Client: The target is a GNAT family N-acetyltransferase: MSTTPHSTSSVPQHPALAPGDELVHTTPDDPRAKPVLDDLVREYDERYRDLFPGSAADEVYRYPVEHFSAPEGTFLLLLRDGEAISAGAFMRLDPSTIELKRIWTRSDHRGEGLARVIVAELEAEAARRGAERIVLSTGPRQPEAVRLYLRLGYTPQFDVDADPATVGIHCFEKAVTA

The starting minibinder is: MLSLEELIEIFSEIMKAARERGEPPTLEERKAFRRLNQEIMKRLKNERVSESIYRKIMRLFFAYILDSGAGAS

Predicted structure:
């Protein structure tokens, strides 16, 4: 009963949620965020190692915690049994614009629609904070991110039919709806 | 018209300035990165470049993408 497709969390993005799952707005220095950030570093290092001789750690950990804390931003965790299984963040770029960052789903839970749950909550939080626009950038070796944002109604600022390697930086934007 | 090397240097200097502030790139800086990316990628399509220049460009872009990454899995 608690896991049926018709439970309270089962708008199409909810089938992967279980009873007791929690969405928690927190900060990057929350101990529960460390596995998220470590796994992001590992995955970026694996995808880009042939082009980037250092580690992604310097980039992933670069911003002060307060850029991902209320009121300027947030670090959102989806917790199951106290562990993060999906996450995402945003920071404020100016009074009307929020940038999404650090969207992540643990490898054993990919393909279940959890990133959609995360982005939907980040969009709702951005709206509550009065943002008018959400922006983001991703890379040519993250085709699953491109597919996600297209599905979620983000407008690509690049030719979606072009070879990703010829696009370089893949920028998206979306207007915030109340 | 700026040379490819001048476009690369401008990209690098804007990133360096943002990092020295300890702040994310401003909205205007993000617009500049988008225009520079488009122009640099157009030049790469139309000009022969050494492998070392190509890798320098890709390292700059991927440093920016990792900084701004909103990758979903």
């Amino acid at each position: 009963m608690s896991t049926t497709p018709h439970s309270t969390s089962s708008v199409p993005q909810h089938p992967a949620l279980a009873p007791g799952d929690e969405l928690v707005h927190t900060t990057p220095d929350d101990p529960r965020a460390k596995p998220v950030l470590d796994d992001l570093v590992r995955e970026y290092d694996e995808r880009y190692r042939d082009l980037f001789p250092g580690s992604a750690a310097d980039e992933v950990y670069r911003y002060p915690v307060e850029h991902f804390s209320a009121p300027e931003g947030t670090f959102l965790l989806l917790l199951r049994d106290g562990e993060a299984i999906s996450a995402g963040a945003f920071m404020r770029l100016d009074p009307s614009t929020i940038e999404l960052k650090r969207i992540w789903t643990r490898s054993d839970h990919r393909g279940e629609g959890l990133a959609r749950v995360i982005v939907a909550e980040l969009e709702a939080e951005a709206a509550r904070r009065g943002a008018e626009r959400i922006v983001l950038s991703t890379g040519p070796r993250q085709p699953e991110a491109v597919r996600l944002y297209l599905r979620l109604g983000y407008t690509p600022q690049f030719d979606v039919d072009a070879d990703p390697a010829t696009v370089g930086i893949h920028c998206f934007e979306k207007a915030v709806t109340a | 018209m700026l040379s490819l090397e001048e476009l690369i240097e401008i990209f690098s200097e804007i990133m360096k300035a943002a990092r020295e502030r300890g702040e994310p790139p401003t909205l205007e800086e993000r617009k500049a990165f988008r225009r520079l990316n488009q122009e640099i990628m157009k030049r790469l399509k139309n000009e022969r470049v050494s492998e070392s220049i190509y890798r320098k460009i890709m390292r700059l872009f991927f440093a920016y993408i990792l900084d701004s990454g909103a990758g979903a899995s």

Consultant: All structures and outcomes here come from a structural model, so they are plausible predictions that no measurement has verified.

Client: What does R19Y do? The binder's R19, in helix 1, forms a salt bridge with target E59 and lies against the like-charged R62.

Consultant: It ranks about the same, so the starting design remains the reference, our best so far. Tyrosine still rests on R62. Losing an attraction and a repulsion together may cancel out.

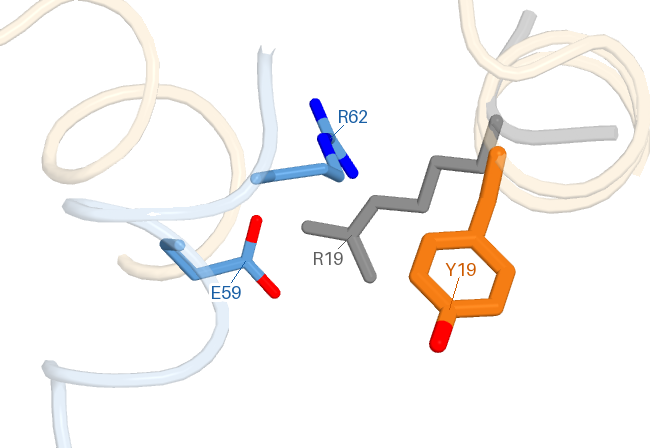
R19Y near target E59 and R62, with the old side chain gray, the new one orange and target residues blue. Throughout, dashed lines are the polar contacts of just the one model drawn; only those that persist from model to model count as bonds in the text.

Client: And A70I, in the binder's tail? A70 touches target L100 and L136, and its backbone hydrogen-bonds to S137 and Y149.

Consultant: The score is essentially level, and A70 stays. Isoleucine loses those contacts and only grazes target Y44, I103 and Q142, so the contacts don't explain the tie.

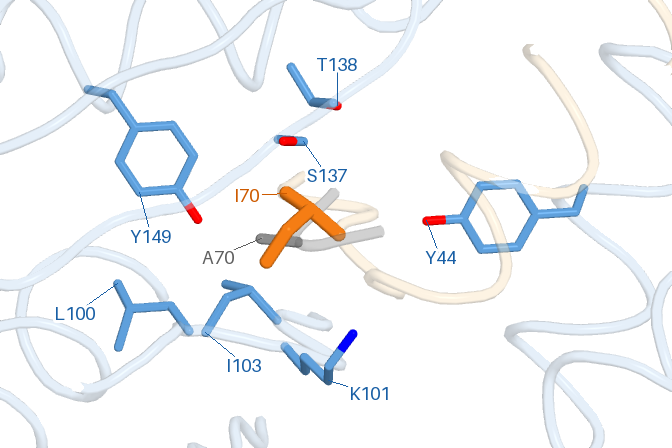
A70I with target Y44, L100, I103, S137 and Y149.

Client: What about F11V? That helix 1 phenylalanine rests on target I169.

Consultant: This is a poorer predicted binder, and the model cannot place it reliably. Valine may be too short to reach I169 or to support the binder's own core.

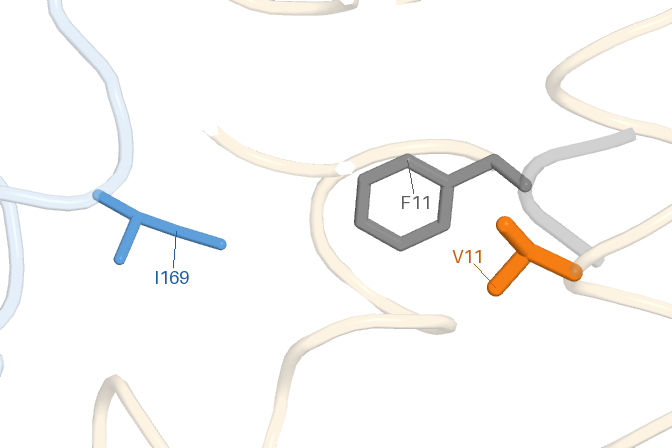
F11V beside target I169.

Client: How does R19L/I65M/A70H fare? R19 and A70 sit as before, while I65 in helix 3 touches target T138, G139 and I169.

Consultant: It is inferior by the score. On the target, leucine keeps only R62, methionine adds P140, and histidine moves to L40, E43 and Y44, hydrogen-bonding to I103 and Q142. The shifted tail could be costly, but no change is isolated.

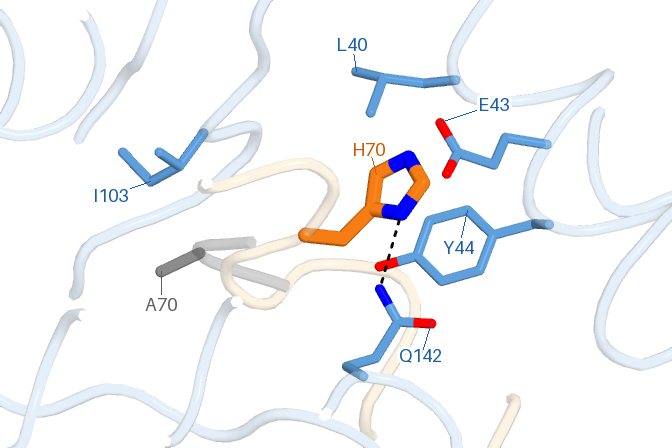
A70H with target L40, E43, Y44, I103 and Q142, the old binder laid onto the new pose.

Client: Suppose we take M41L/I65L. M41, in helix 2, lies along target T166, V167 and G168, and I65 meets the neighboring I169.

Consultant: That is expected to reduce affinity sharply, and no dependable arrangement emerges. Both changes preserve hydrophobicity, which suggests that shape matters at one or both positions.

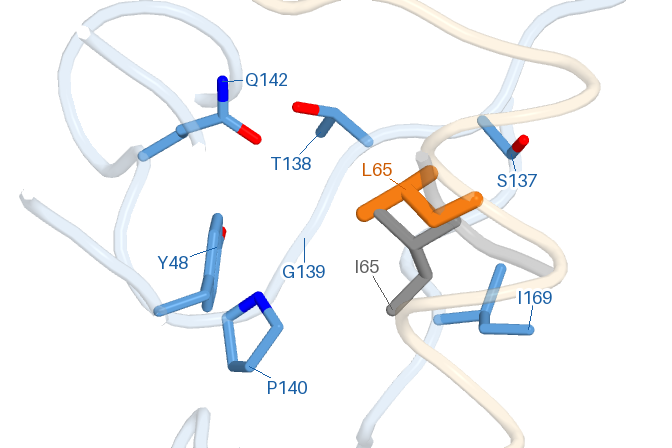
I65L among target T138, G139, P140 and I169.

Client: What happens with S73V? The binder's terminal serine touches target R110.

Consultant: The variant ranks far better and becomes the reference. Valine settles among target I103, A115, E144, A145 and L148, a mostly nonpolar pocket that probably suits it more than a hydroxyl. With the tail apparently anchored, binder A72 gains backbone hydrogen bonds to target I103 and T105, and binder S68 bonds to target E99.

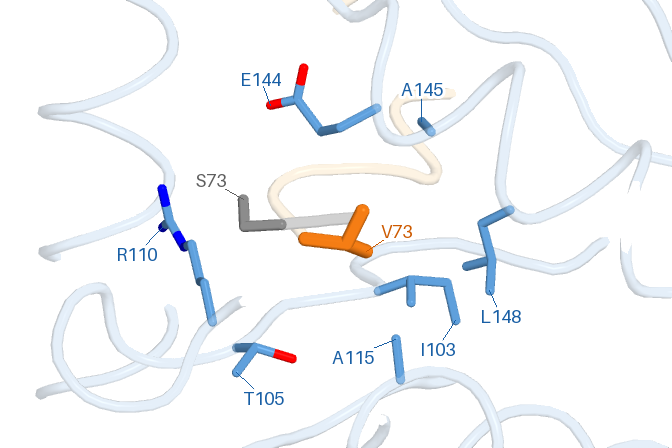
S73V with target I103, R110, A115, E144, A145 and L148.

Client: Then P24E/R34K/A72P? P24, in the loop after helix 1, sits against target Y63, M91 and L93. R34 in helix 2 touches target Q157 and C171, and A72 adds a contact with target E43 to its backbone bonds.

Consultant: It is far inferior by the score. Glutamate loses target L93, and lysine loses C171 but hydrogen-bonds to Q157. Proline touches target L40, E43, W104 and R110, keeping the T105 bond but not the one to I103. A charge on the nonpolar patch is one suspect, though the changes can't be separated here.

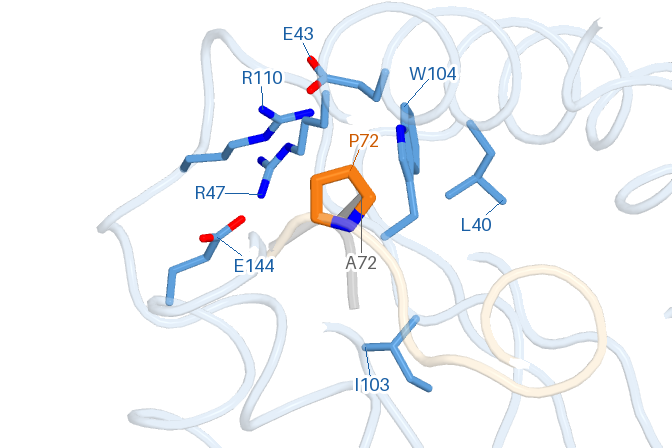
A72P with target L40, E43, W104 and R110.

Client: How about R34Y/D67K/G69R? R34 is placed as before. D67, in helix 3 near target E59, hydrogen-bonds to Y63 and, through its backbone, to K101 and R102. G69 pairs backbones with target R102.

Consultant: A much poorer predicted binder results, with no trustworthy placement. Adding positive charges beside target K101 and R102 may be repulsive, and a glycine site may lack room for arginine. R34Y could contribute too.

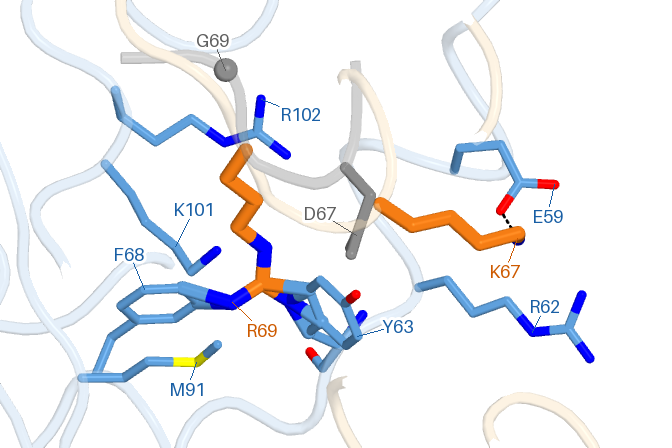
G69R and D67K near target E59, R62, Y63, K101 and R102.

Client: And P24E/A72V? P24 again starts on target Y63, M91 and L93, with A72 by E43, I103 and T105.

Consultant: It ranks far worse, and its position on the target is uncertain. Either change could be responsible, although P24E is common to this variant and an earlier steep drop.

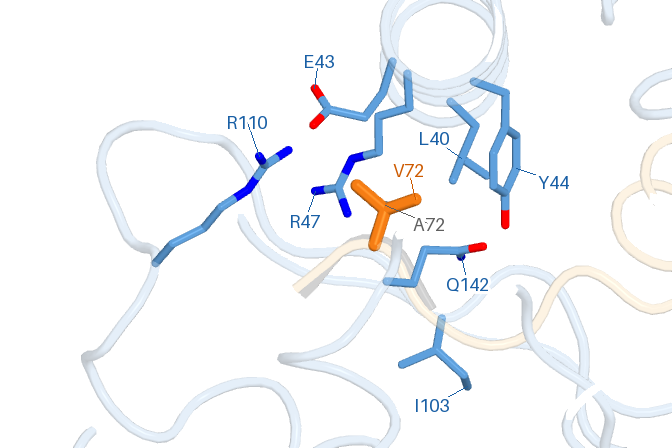
A72V near target L40, E43, Y44 and I103.

Client: What does P24E do alone, replacing the proline on that same patch?

Consultant: It is expected to reduce affinity greatly, again without a reliable pose. Proline likely stiffens the loop and offers a compact nonpolar surface, whereas glutamate brings flexibility and charge. This change could account for both earlier drops, so they say little about its companions.

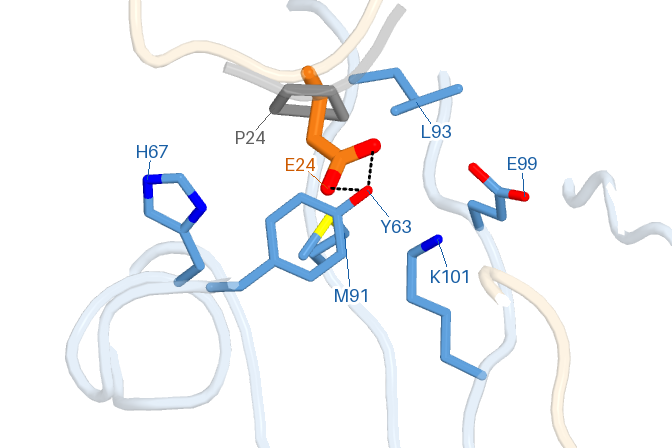
P24E with target Y63, M91, L93 and E99.

Client: What of F61V/L66I in helix 3? F61 touches target I169. L66 lies among target Y44, Y48, F52, A56 and E59, its backbone bonded to R102.

Consultant: This is superior by the score, and both changes enter the reference. Valine keeps I169, and isoleucine keeps everything but Y48. The binder's tail loses contacts with target T105, I103 and L148, so the contacts don't explain the gain, and neither change can be credited alone.

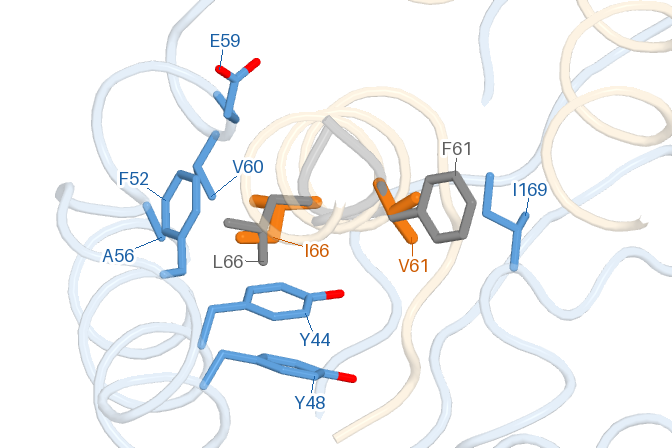
L66I and F61V with target Y44, Y48, F52, A56, E59 and I169.

Client: Consider G22H/P24W/A63L. G22 brushes target H67, P24 holds its usual patch, and A63 in helix 3 meets target F52 and E59.

Consultant: The design ranks far worse. Histidine only skims the target, and leucine keeps alanine's partners while binder I66 loses target F52. Tryptophan contacts target Y63 but leaves M91 and L93. Together with P24E, that hints at a need for proline's compact shape, though P24W isn't isolated.

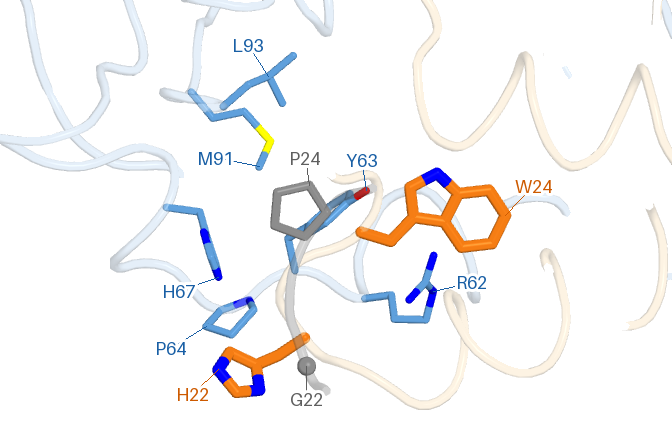
P24W and G22H near target Y63, P64, H67, M91 and L93.

Client: And R30H/A70E? R30, in helix 2, forms a salt bridge with target E99 near the like-charged K101. A70 has its original contacts around target L136, S137 and Y149.

Consultant: That is a poorer predicted binder. Histidine gives up the salt bridge and touches target L93. Glutamate lodges among target K101, I103, L136 and Y149, hydrogen-bonding to Y149 but losing the S137 backbone pairing. The lost bridge or a partly buried charge might be responsible.

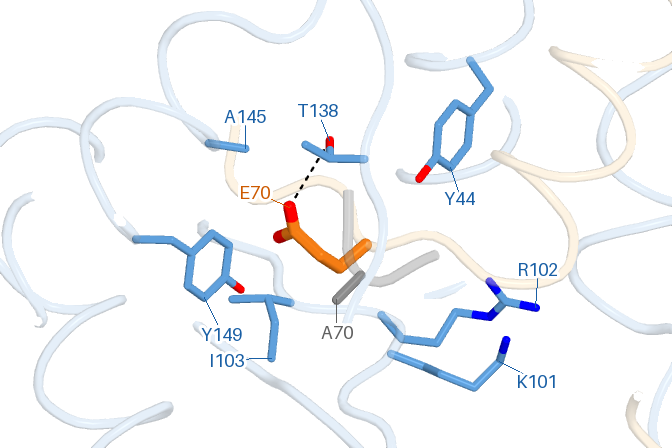
A70E with target Y44, K101, I103 and Y149.

Client: How does L4I/L27A/A72P compare? L4 in helix 1 has no lasting target contact, and L27 in helix 2 only grazes target D94, T97 and V135. A72 now rests on target I103 and A145.

Consultant: It is expected to enhance affinity, and all three changes join the reference. I4 stays off the target and A27 remains peripheral. Proline lies against target L40, E43 and Y44 and restores the T105 backbone bond, while binder V73 regains target I103 and L148. A stiffer tail may seat the valine more fully, but the other changes could share the credit.

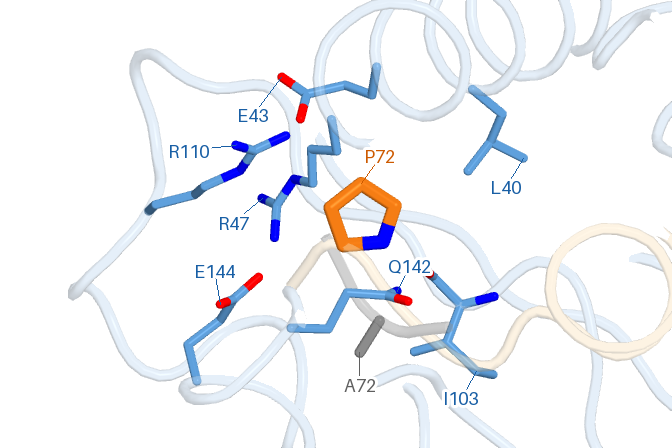
A72P with target L40, E43, I103 and R110.

Client: What about R30K/S68V? R30 now touches target V135 and hydrogen-bonds to S137 and the L136 backbone. S68, ending helix 3, lightly contacts target E99 through R102 and S137.

Consultant: It is far inferior by the score. Lysine trades those partners for target L93 and a salt bridge with E99, near K101. Valine makes only glancing contacts. Lost hydrogen bonds or a branched residue at the helix end could be the cause.

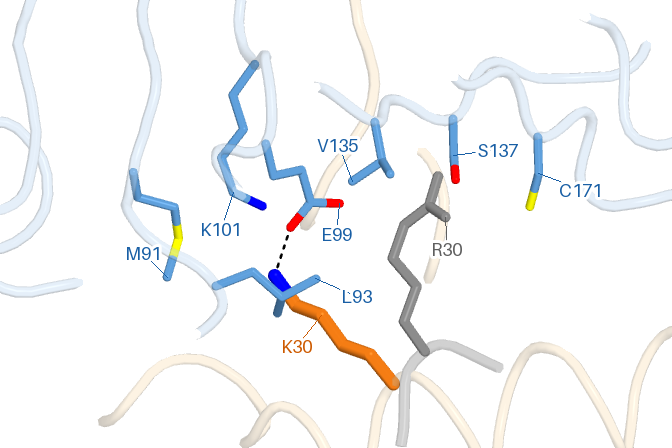
R30K with target L93, E99, K101, V135 and S137.

Client: And R30K/D67M? R30 starts from the same place. D67 hydrogen-bonds to target Y63, K101 and R102 and forms a salt bridge with K101, but sits near the acidic E59.

Consultant: The ranking hardly moves, so the reference stands. Lysine shifts as before, while methionine lies on target E59 and Y63 and keeps the R102 backbone bond, shedding both an attraction and a repulsion. This points to S68V in the previous drop, unless D67M offsets a cost of R30K.

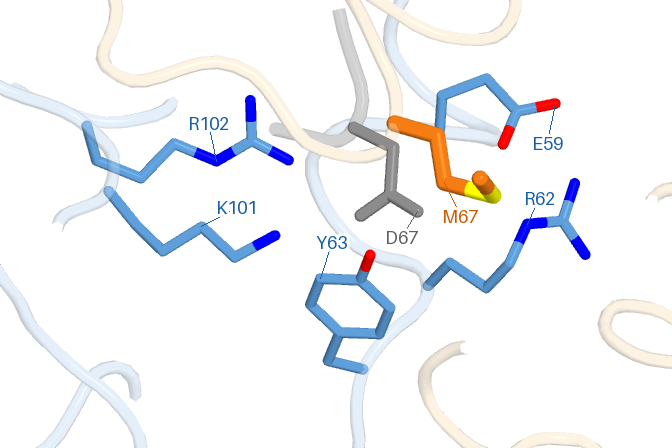
D67M with target E59, R62, Y63, K101 and R102.

Client: Which design comes out best?

Consultant: The one carrying L4I/L27A/F61V/L66I/A72P/S73V, which ranks far better than the start and has a confidently predicted interface: MLSIEELIEIFSEIMKAARERGEPPTAEERKAFRRLNQEIMKRLKNERVSESIYRKIMRLVFAYIIDSGAGPV

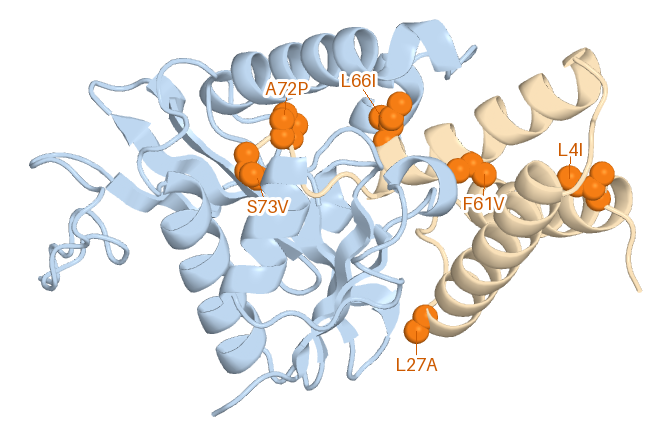
The final complex, target pale blue and binder pale orange, with side chains that differ from the start as orange spheres.

Client: So what does this target want from a binder?

Consultant: The predictions most clearly favor valine at binder position 73, filling the pocket by target I103, A145 and L148, and proline at 24, against target Y63, M91 and L93. They also favor a tail that pairs with the target's backbone through G69, A70, G71 and P72, though the evidence for that proline comes from combined changes.

Hydrophobic side chains carry much of the rest. Binder F11, V61, Y64 and I65 gather around target I169, with binder M41 nearby, while binder F62 and I66 cover the aromatic patch of target Y44, Y48 and F52. Binder positions 19 and 70 accept some substitutions without gain, as do 30 and 67 when changed together.

The predictions argue against glutamate at binder position 24 and against shrinking F11 to valine. Less certainly, they discourage tryptophan at 24, valine at 68, histidine or glutamate at 70, added positive charge at 67 and 69, and leucine at 41 and 65 together.